The site on the FeS assembly SUF system protein posed a problem of mixed chemistry. Aspartates and glutamates were scattered among tyrosine, leucine, proline and methionine side chains, across helices, strands and loops. A binder had to cover the nonpolar groups without leaving the neighbouring carboxylates cut off from both water and a partner.

The target sequence was: MGDISEDQIMEQLEEVVDPEFDINIVDLGLIYEVTVEGNKVDILMTLTTRGCPFHGIFRDIINEELNKLDGVEEIDIELTFDPHWDPEMMSDEARREFGNIPGRSAF

The starting binder, a 112-residue nanobody, was: EVQLVESGGGLVQAGGSLRLSCVASGIISSNSAMAWYRQPPGNERDWVATITPWRTDYADSVKGRFTVSRDNAKNTLYLQMNSLEPEDTATYYCWDVKNKIWGQGTLVTVSS

Backbone model:
Amino acid sequence: MGDISEDQIMEQLEEVVDPEFDINIVDLGLIYEVTVEGNKVDILMTLTTRGCPFHGIFRDIINEELNKLDGVEEIDIELTFDPHWDPEMMSDEARREFGNIPGRSAF
Amino acid sequence: EVQLVESGGGLVQAGGSLRLSCVASGIISSNSAMAWYRQPPGNERDWVATITPWRTDYADSVKGRFTVSRDNAKNTLYLQMNSLEPEDTATYYCWDVKNKIWGQGTLVTVSS
């Protein structure tokens, strides 16, 4: 059936960009866990702020991107803020790109 | 029922090192996100570090001094703390992010 791996899901999530930061959600550090059981994908993630107005949009975008993968039938997304997102959660690559623009280095 | 038990805390002089352990009573998935928090006396719990299969992340105040790691075969999460300062004095807790389970805490006291 579906031989989807957690690594494939993480790779696909790199296509989902946070519109506020213009950084994909994986490099931004928003993904805490991914679990794949057959055709079901469970994602545990956070947002940059607890009151982010885009969380519903993120669910829609994530669903759209992951459904491009053959074998994905069900996607559950759980939000948590323990831990809260912190700018230190950004990848080194994202931090280097962000640091080339003065406003981004203010983190 | 999964329980988390921290150990390794104690009294140490500034500049010293300690290694904390957090042992789980049940099997922790290699995919589980785990975290360390600390609660300084009279203050709220603060996030310290997070470990997932894909990365480790650290609060700015400890980055470069603390290292989180895990040994999945032993069901154990570690926090190596170097270059300790009095401000690191706190009760340290491990946290299972998905299951929302706190450990009991281990006290670290850093003296001048």

Numbering ran sequentially along each chain rather than following an antibody scheme. All structures were computed, and the effect of each edit was inferred from the modelled interface rather than measured. Each variant was made from, and compared with, the best design so far, called the baseline.

With the binder's lysine 100 changed to asparagine, the nanobody was predicted to bind less avidly. In CDR3, Lys100 had only grazed the target's Glu78 and Thr80, and the variant could not be placed reliably. Losing a long, positive side chain near a carboxylate may have mattered even without close contact.

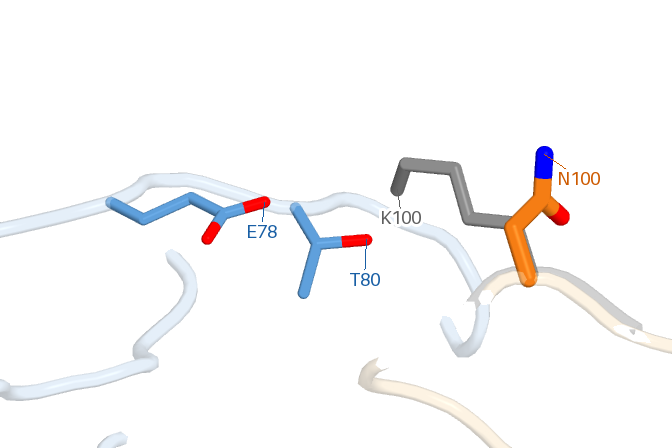
Lysine 100 to asparagine is overlaid on the earlier pose near the target's Glu78 and Thr80, with the old side chain gray, the new one orange and target residues blue. Dashes in these pictures mark polar contacts in a single prediction; some don't hold up in repeat predictions, and the text doesn't count them.

When tryptophan 54 to threonine was made in CDR2, predicted recognition of the target deteriorated. Trp54 had hydrogen-bonded to the target's Asp7 and rested against Met10 and Val34. The variant had no dependable pose, plausibly because threonine was too short to replace an indole that offered both a donor and a broad nonpolar face.

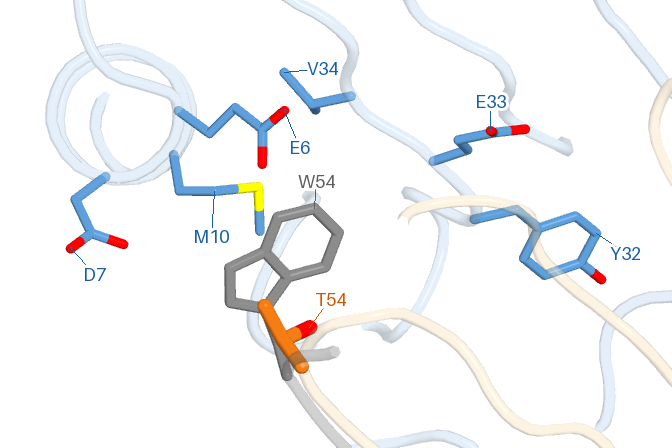
Tryptophan 54 to threonine is shown with the target's Asp7, Met10, Val34 and their neighbours.

Engineering alanine 33 to serine into CDR1 gave a looser partner in the model. The binder's Ala33 had lain against the target's Tyr32 and Glu33, with a backbone hydrogen bond to the latter. Serine could in principle have kept that bond, so the uncertain placement that followed suggested that a hydroxyl fitted poorly beside this strand.

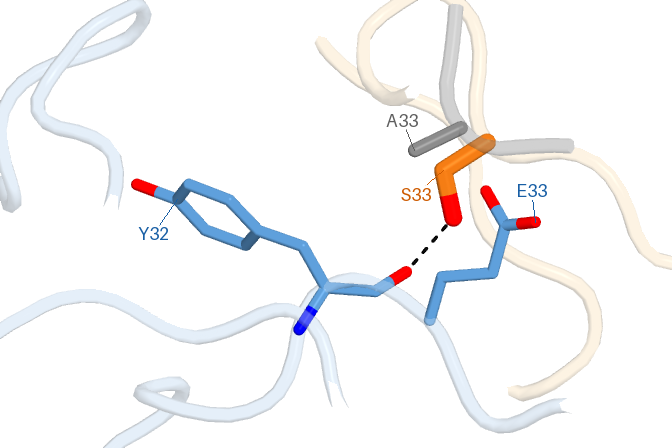
Alanine 33 to serine is shown beside the target's Tyr32 and Glu33.

Threonine 50 to serine, in CDR2, worsened the predicted affinity. Thr50 had made only glancing contact with the target's Pro83, yet removing its methyl group left the complex without a well-defined arrangement. The contacts did not explain this result.

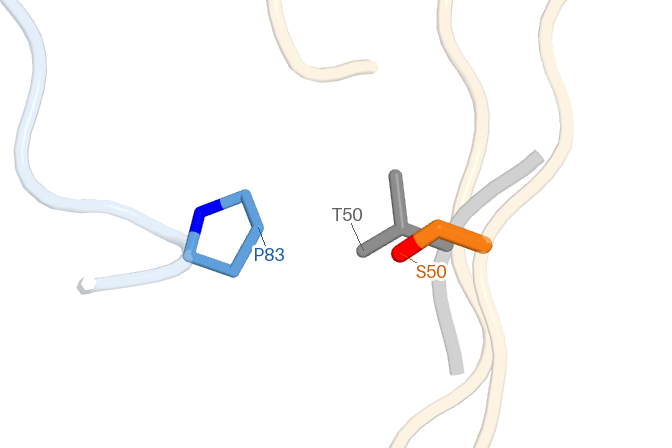
Threonine 50 to serine is shown near the target's Pro83.

The modelled interaction of the valine 97 to tryptophan variant lost strength against the baseline. Val97, in CDR3, had nestled against the target's Leu44 and Pro83. No trustworthy pose emerged with tryptophan, whose rigid rings were probably too bulky for that space.

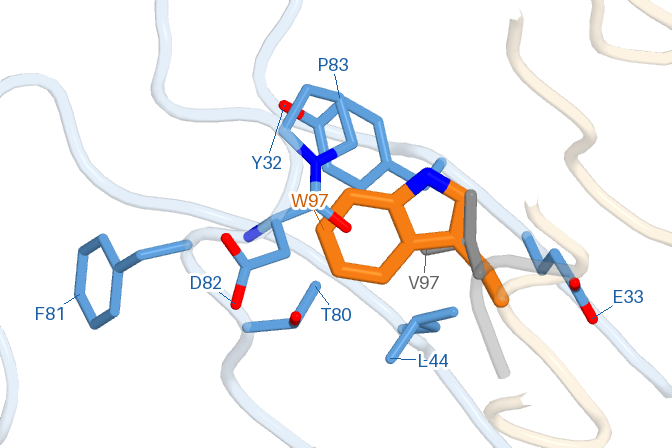
Valine 97 to tryptophan is overlaid on the earlier pose among target residues including Tyr32, Leu44 and Pro83.

Given lysine 98 to leucine in CDR3, predicted binding dropped. Lys98 had leaned on the target's Leu44, which might have seemed a natural partner for another leucine, but the variant's position was unresolved. With the target's Glu33 and Glu78 nearby, lysine's charged tip probably counted alongside its hydrocarbon stem.

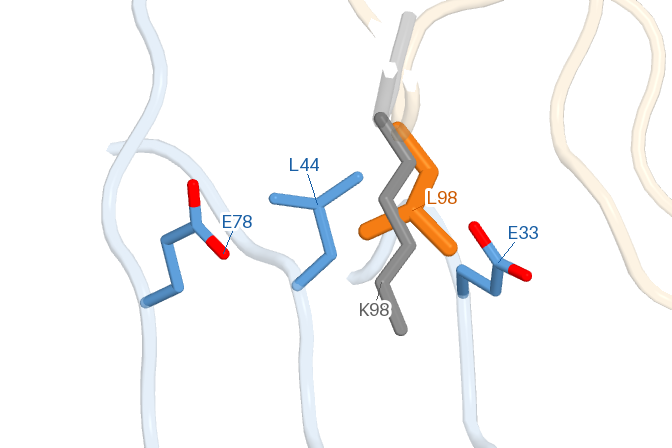
Lysine 98 to leucine is shown with the target's Glu33, Leu44 and Glu78.

With valine 97 changed to isoleucine, the binder was expected to bind more avidly. Like valine, Ile97 sat against the target's Leu44 and Pro83, and its extra carbon presumably filled the space better without tryptophan's bulk. Elsewhere, the binder's Lys100 gained a salt bridge to Glu78, while its Ala33 stopped packing against Glu33. This variant became the baseline.

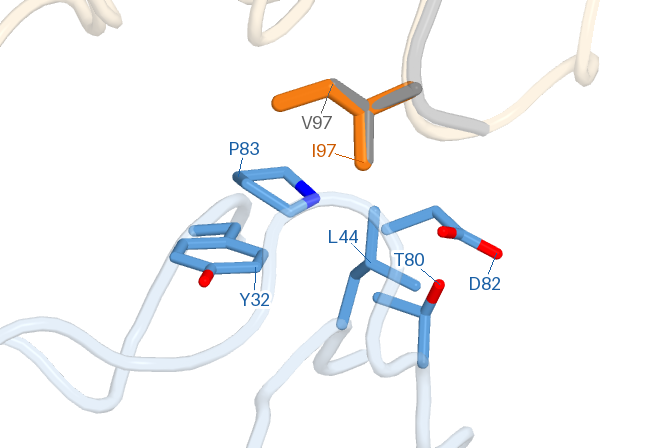
Valine 97 to isoleucine is shown among the target's Tyr32, Leu44, Thr80, Asp82 and Pro83.

When lysine 98 to aspartate was made, computed recognition deteriorated sharply. In this baseline, Lys98 both touched the target's Leu44 and formed a salt bridge with Glu78, whereas the variant yielded no credible complex. Leucine had removed the positive charge, and aspartate reversed it, probably turning attraction into repulsion.

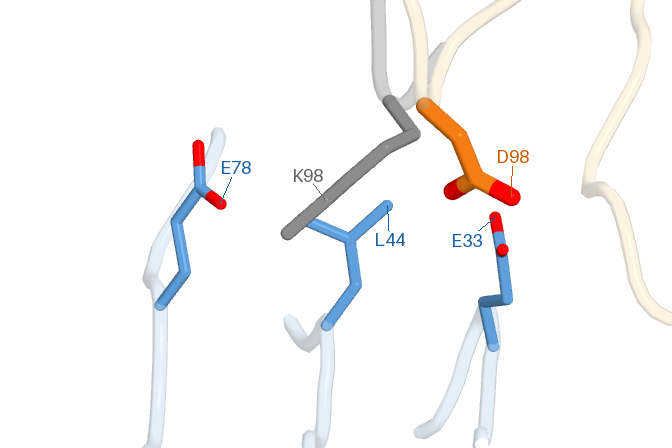
Lysine 98 to aspartate is overlaid on the earlier pose beside the target's Glu33, Leu44 and Glu78.

Introducing isoleucine 97 to alanine made the binder a far looser partner in the prediction. Ile97 had covered the target's Leu44 and Pro83, and the alanine variant could not be positioned with any certainty. A lone methyl group likely left that nonpolar patch underfilled.

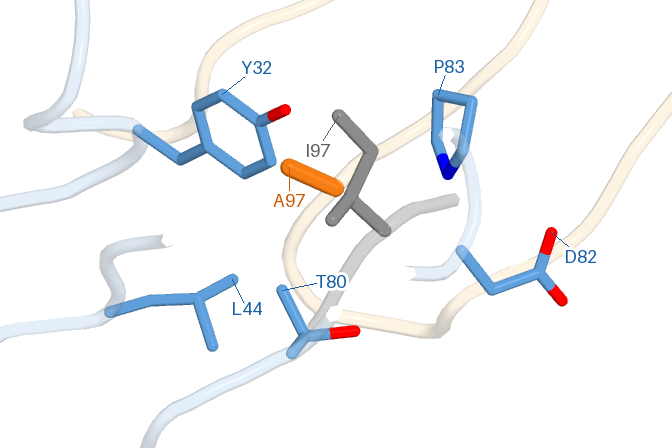
Isoleucine 97 to alanine is shown with the target's Leu44, Pro83 and surrounding residues.

Aspartate 57 to serine, in CDR2, greatly improved the predicted affinity. The old and new side chains alike rested on the target's Met89, and the binder's Arg55 gained contact with Ser91. A small, neutral residue probably suited the methionine better than a carboxylate did, especially with the target's Glu88 close by. Ser57 joined Ile97 in the baseline.

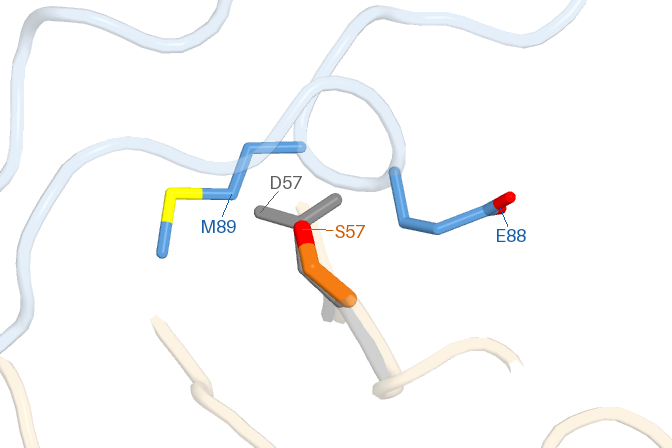
Aspartate 57 to serine is shown beside the target's Glu88 and Met89.

The computed interaction of the serine 57 to lysine variant lost a great deal of strength. Lys57 kept the contact with the target's Met89, and even added a hydrogen bond to the Met90 backbone and a salt bridge with Asp92. However, the binder's Asn31 lost its hydrogen bond and packing with the target's Glu6. Accommodating the long side chain may have shifted the binder, so that local gains came at a cost elsewhere.

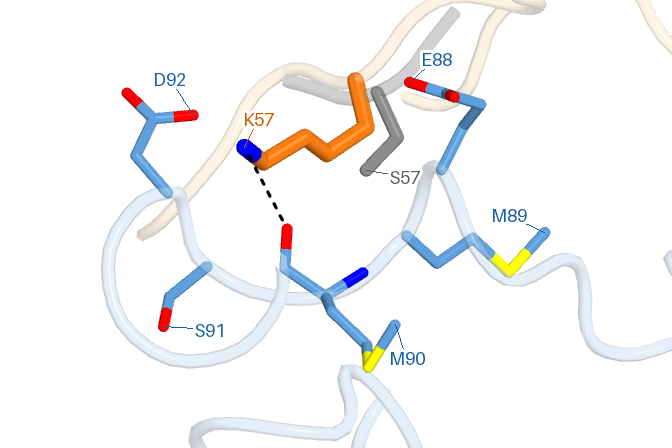
Serine 57 to lysine is shown along the target's stretch from Glu88 to Asp92.

Given proline 53 to lysine in CDR2, predicted binding rose. Pro53 had made no lasting contact, whereas Lys53 formed a salt bridge with the target's Asp7. The neighbouring binder residue Trp54 gained packing against Glu6 and lost it against Glu33. Pairing a positive charge with this acidic helix was the likely benefit, although removing proline may also have relaxed the loop. Lys53 was carried into the baseline.

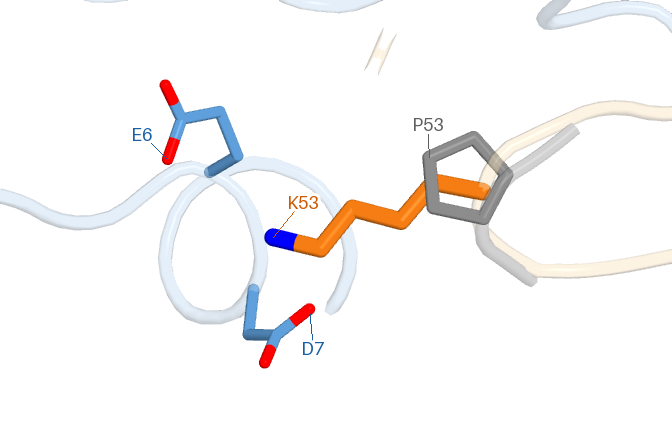
Proline 53 to lysine is shown with the target's Glu6 and Asp7.

With lysine 100 changed to arginine, the binder was predicted to bind about as well as before. Lysine's salt bridge to the target's Glu78 gave way to light contact with Glu78, Leu79 and Thr80. Taken with the asparagine result, this suggested that a nearby positive charge mattered more than the exact pairing. The baseline kept lysine.

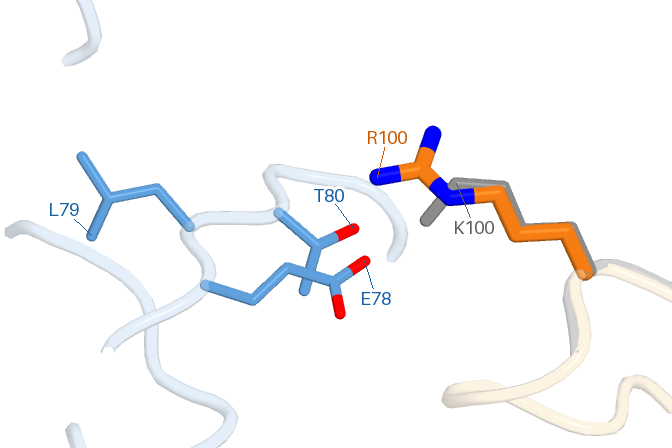
Lysine 100 to arginine is shown near the target's Glu78, Leu79 and Thr80.

When serine 32 to alanine was made in CDR1, modelled recognition continued essentially unaltered. Either side chain merely brushed the target's Glu33, so the hydroxyl appeared to contribute little. The edit was not kept.

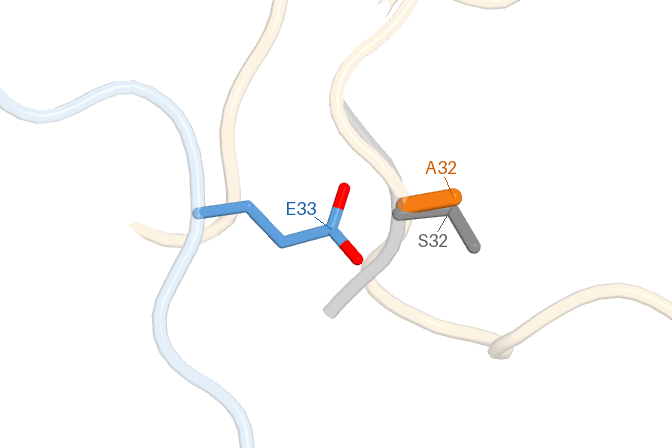
Serine 32 to alanine is shown beside the target's Glu33.

Engineering serine 29 to proline into CDR1 left the binder a roughly unchanged partner in the model. Neither residue made persistent contact with the target, and the loop seemed to tolerate proline's stiffer backbone. The baseline retained serine.

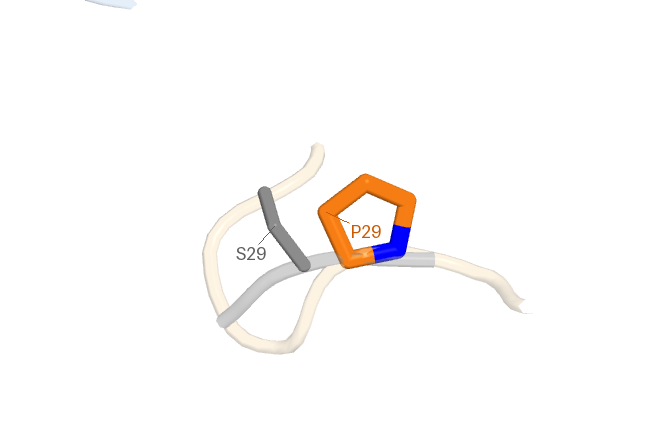
Serine 29 to proline is shown with no target residue close enough to be drawn.

Isoleucine 97 to glycine greatly worsened the predicted affinity. By then Ile97 touched the target's Tyr32 as well as Leu44 and Pro83, and without its side chain the binder found no convincing pose. As with alanine, lost nonpolar packing was the likely cause, perhaps compounded by a more flexible CDR3.

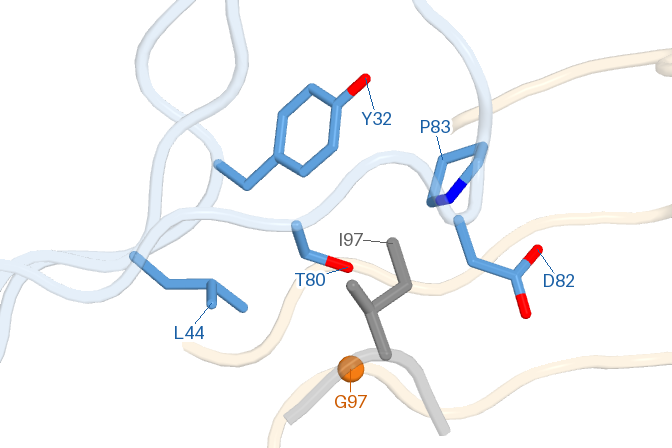
Isoleucine 97 to glycine is shown among target residues including Tyr32, Leu44 and Pro83.

The best design overall combined valine 97 to isoleucine, aspartate 57 to serine and proline 53 to lysine. It was predicted to bind far better than the starting nanobody, with a confidently modelled interface.

Its sequence was: EVQLVESGGGLVQAGGSLRLSCVASGIISSNSAMAWYRQPPGNERDWVATITKWRTSYADSVKGRFTVSRDNAKNTLYLQMNSLEPEDTATYYCWDIKNKIWGQGTLVTVSS

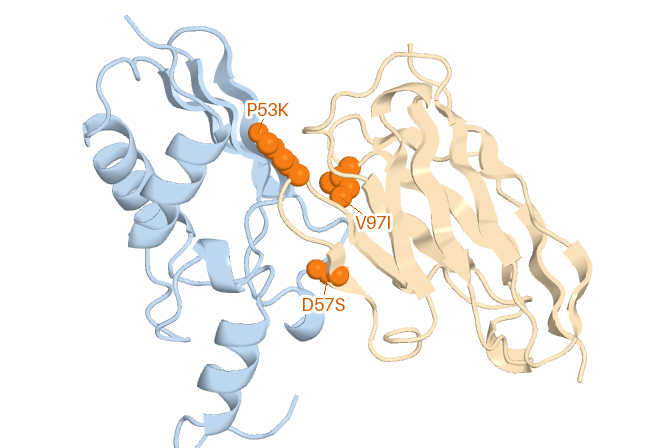
The whole final complex is shown with the target pale blue, the binder pale orange and the side chains that differ from the start as orange spheres.

Taken together, the predictions favored closely fitted nonpolar contacts flanked by well-placed positive charges. Binder position 97 called for a medium, branched aliphatic side chain against the target's Tyr32, Leu44 and Pro83, with isoleucine the best tried. Position 54 favored tryptophan across the target's Asp7, Met10 and Val34, and position 57 favored a small, neutral residue on Met89. Lysine suited position 53 opposite Asp7 and position 98 opposite Glu78, while position 100 accepted lysine or arginine. The binder's Ala33 and Thr50 were best left alone, whereas its positions 29 and 32 tolerated the edits tried.

Other binder residues supported the final interface but were never varied. Tyr37 and Trp47 lay against the target's Pro83, Trp95 hydrogen-bonded to the Asp82 backbone, and Arg55 bonded to the backbones of Val26, Asp27 and Met89.

The predictions argued against overfilling or emptying binder position 97, shrinking Trp54, and removing or reversing the positive charges near the target's Glu78. They also disfavored either charged residue tried at position 57, where even a new salt bridge did not make a better design.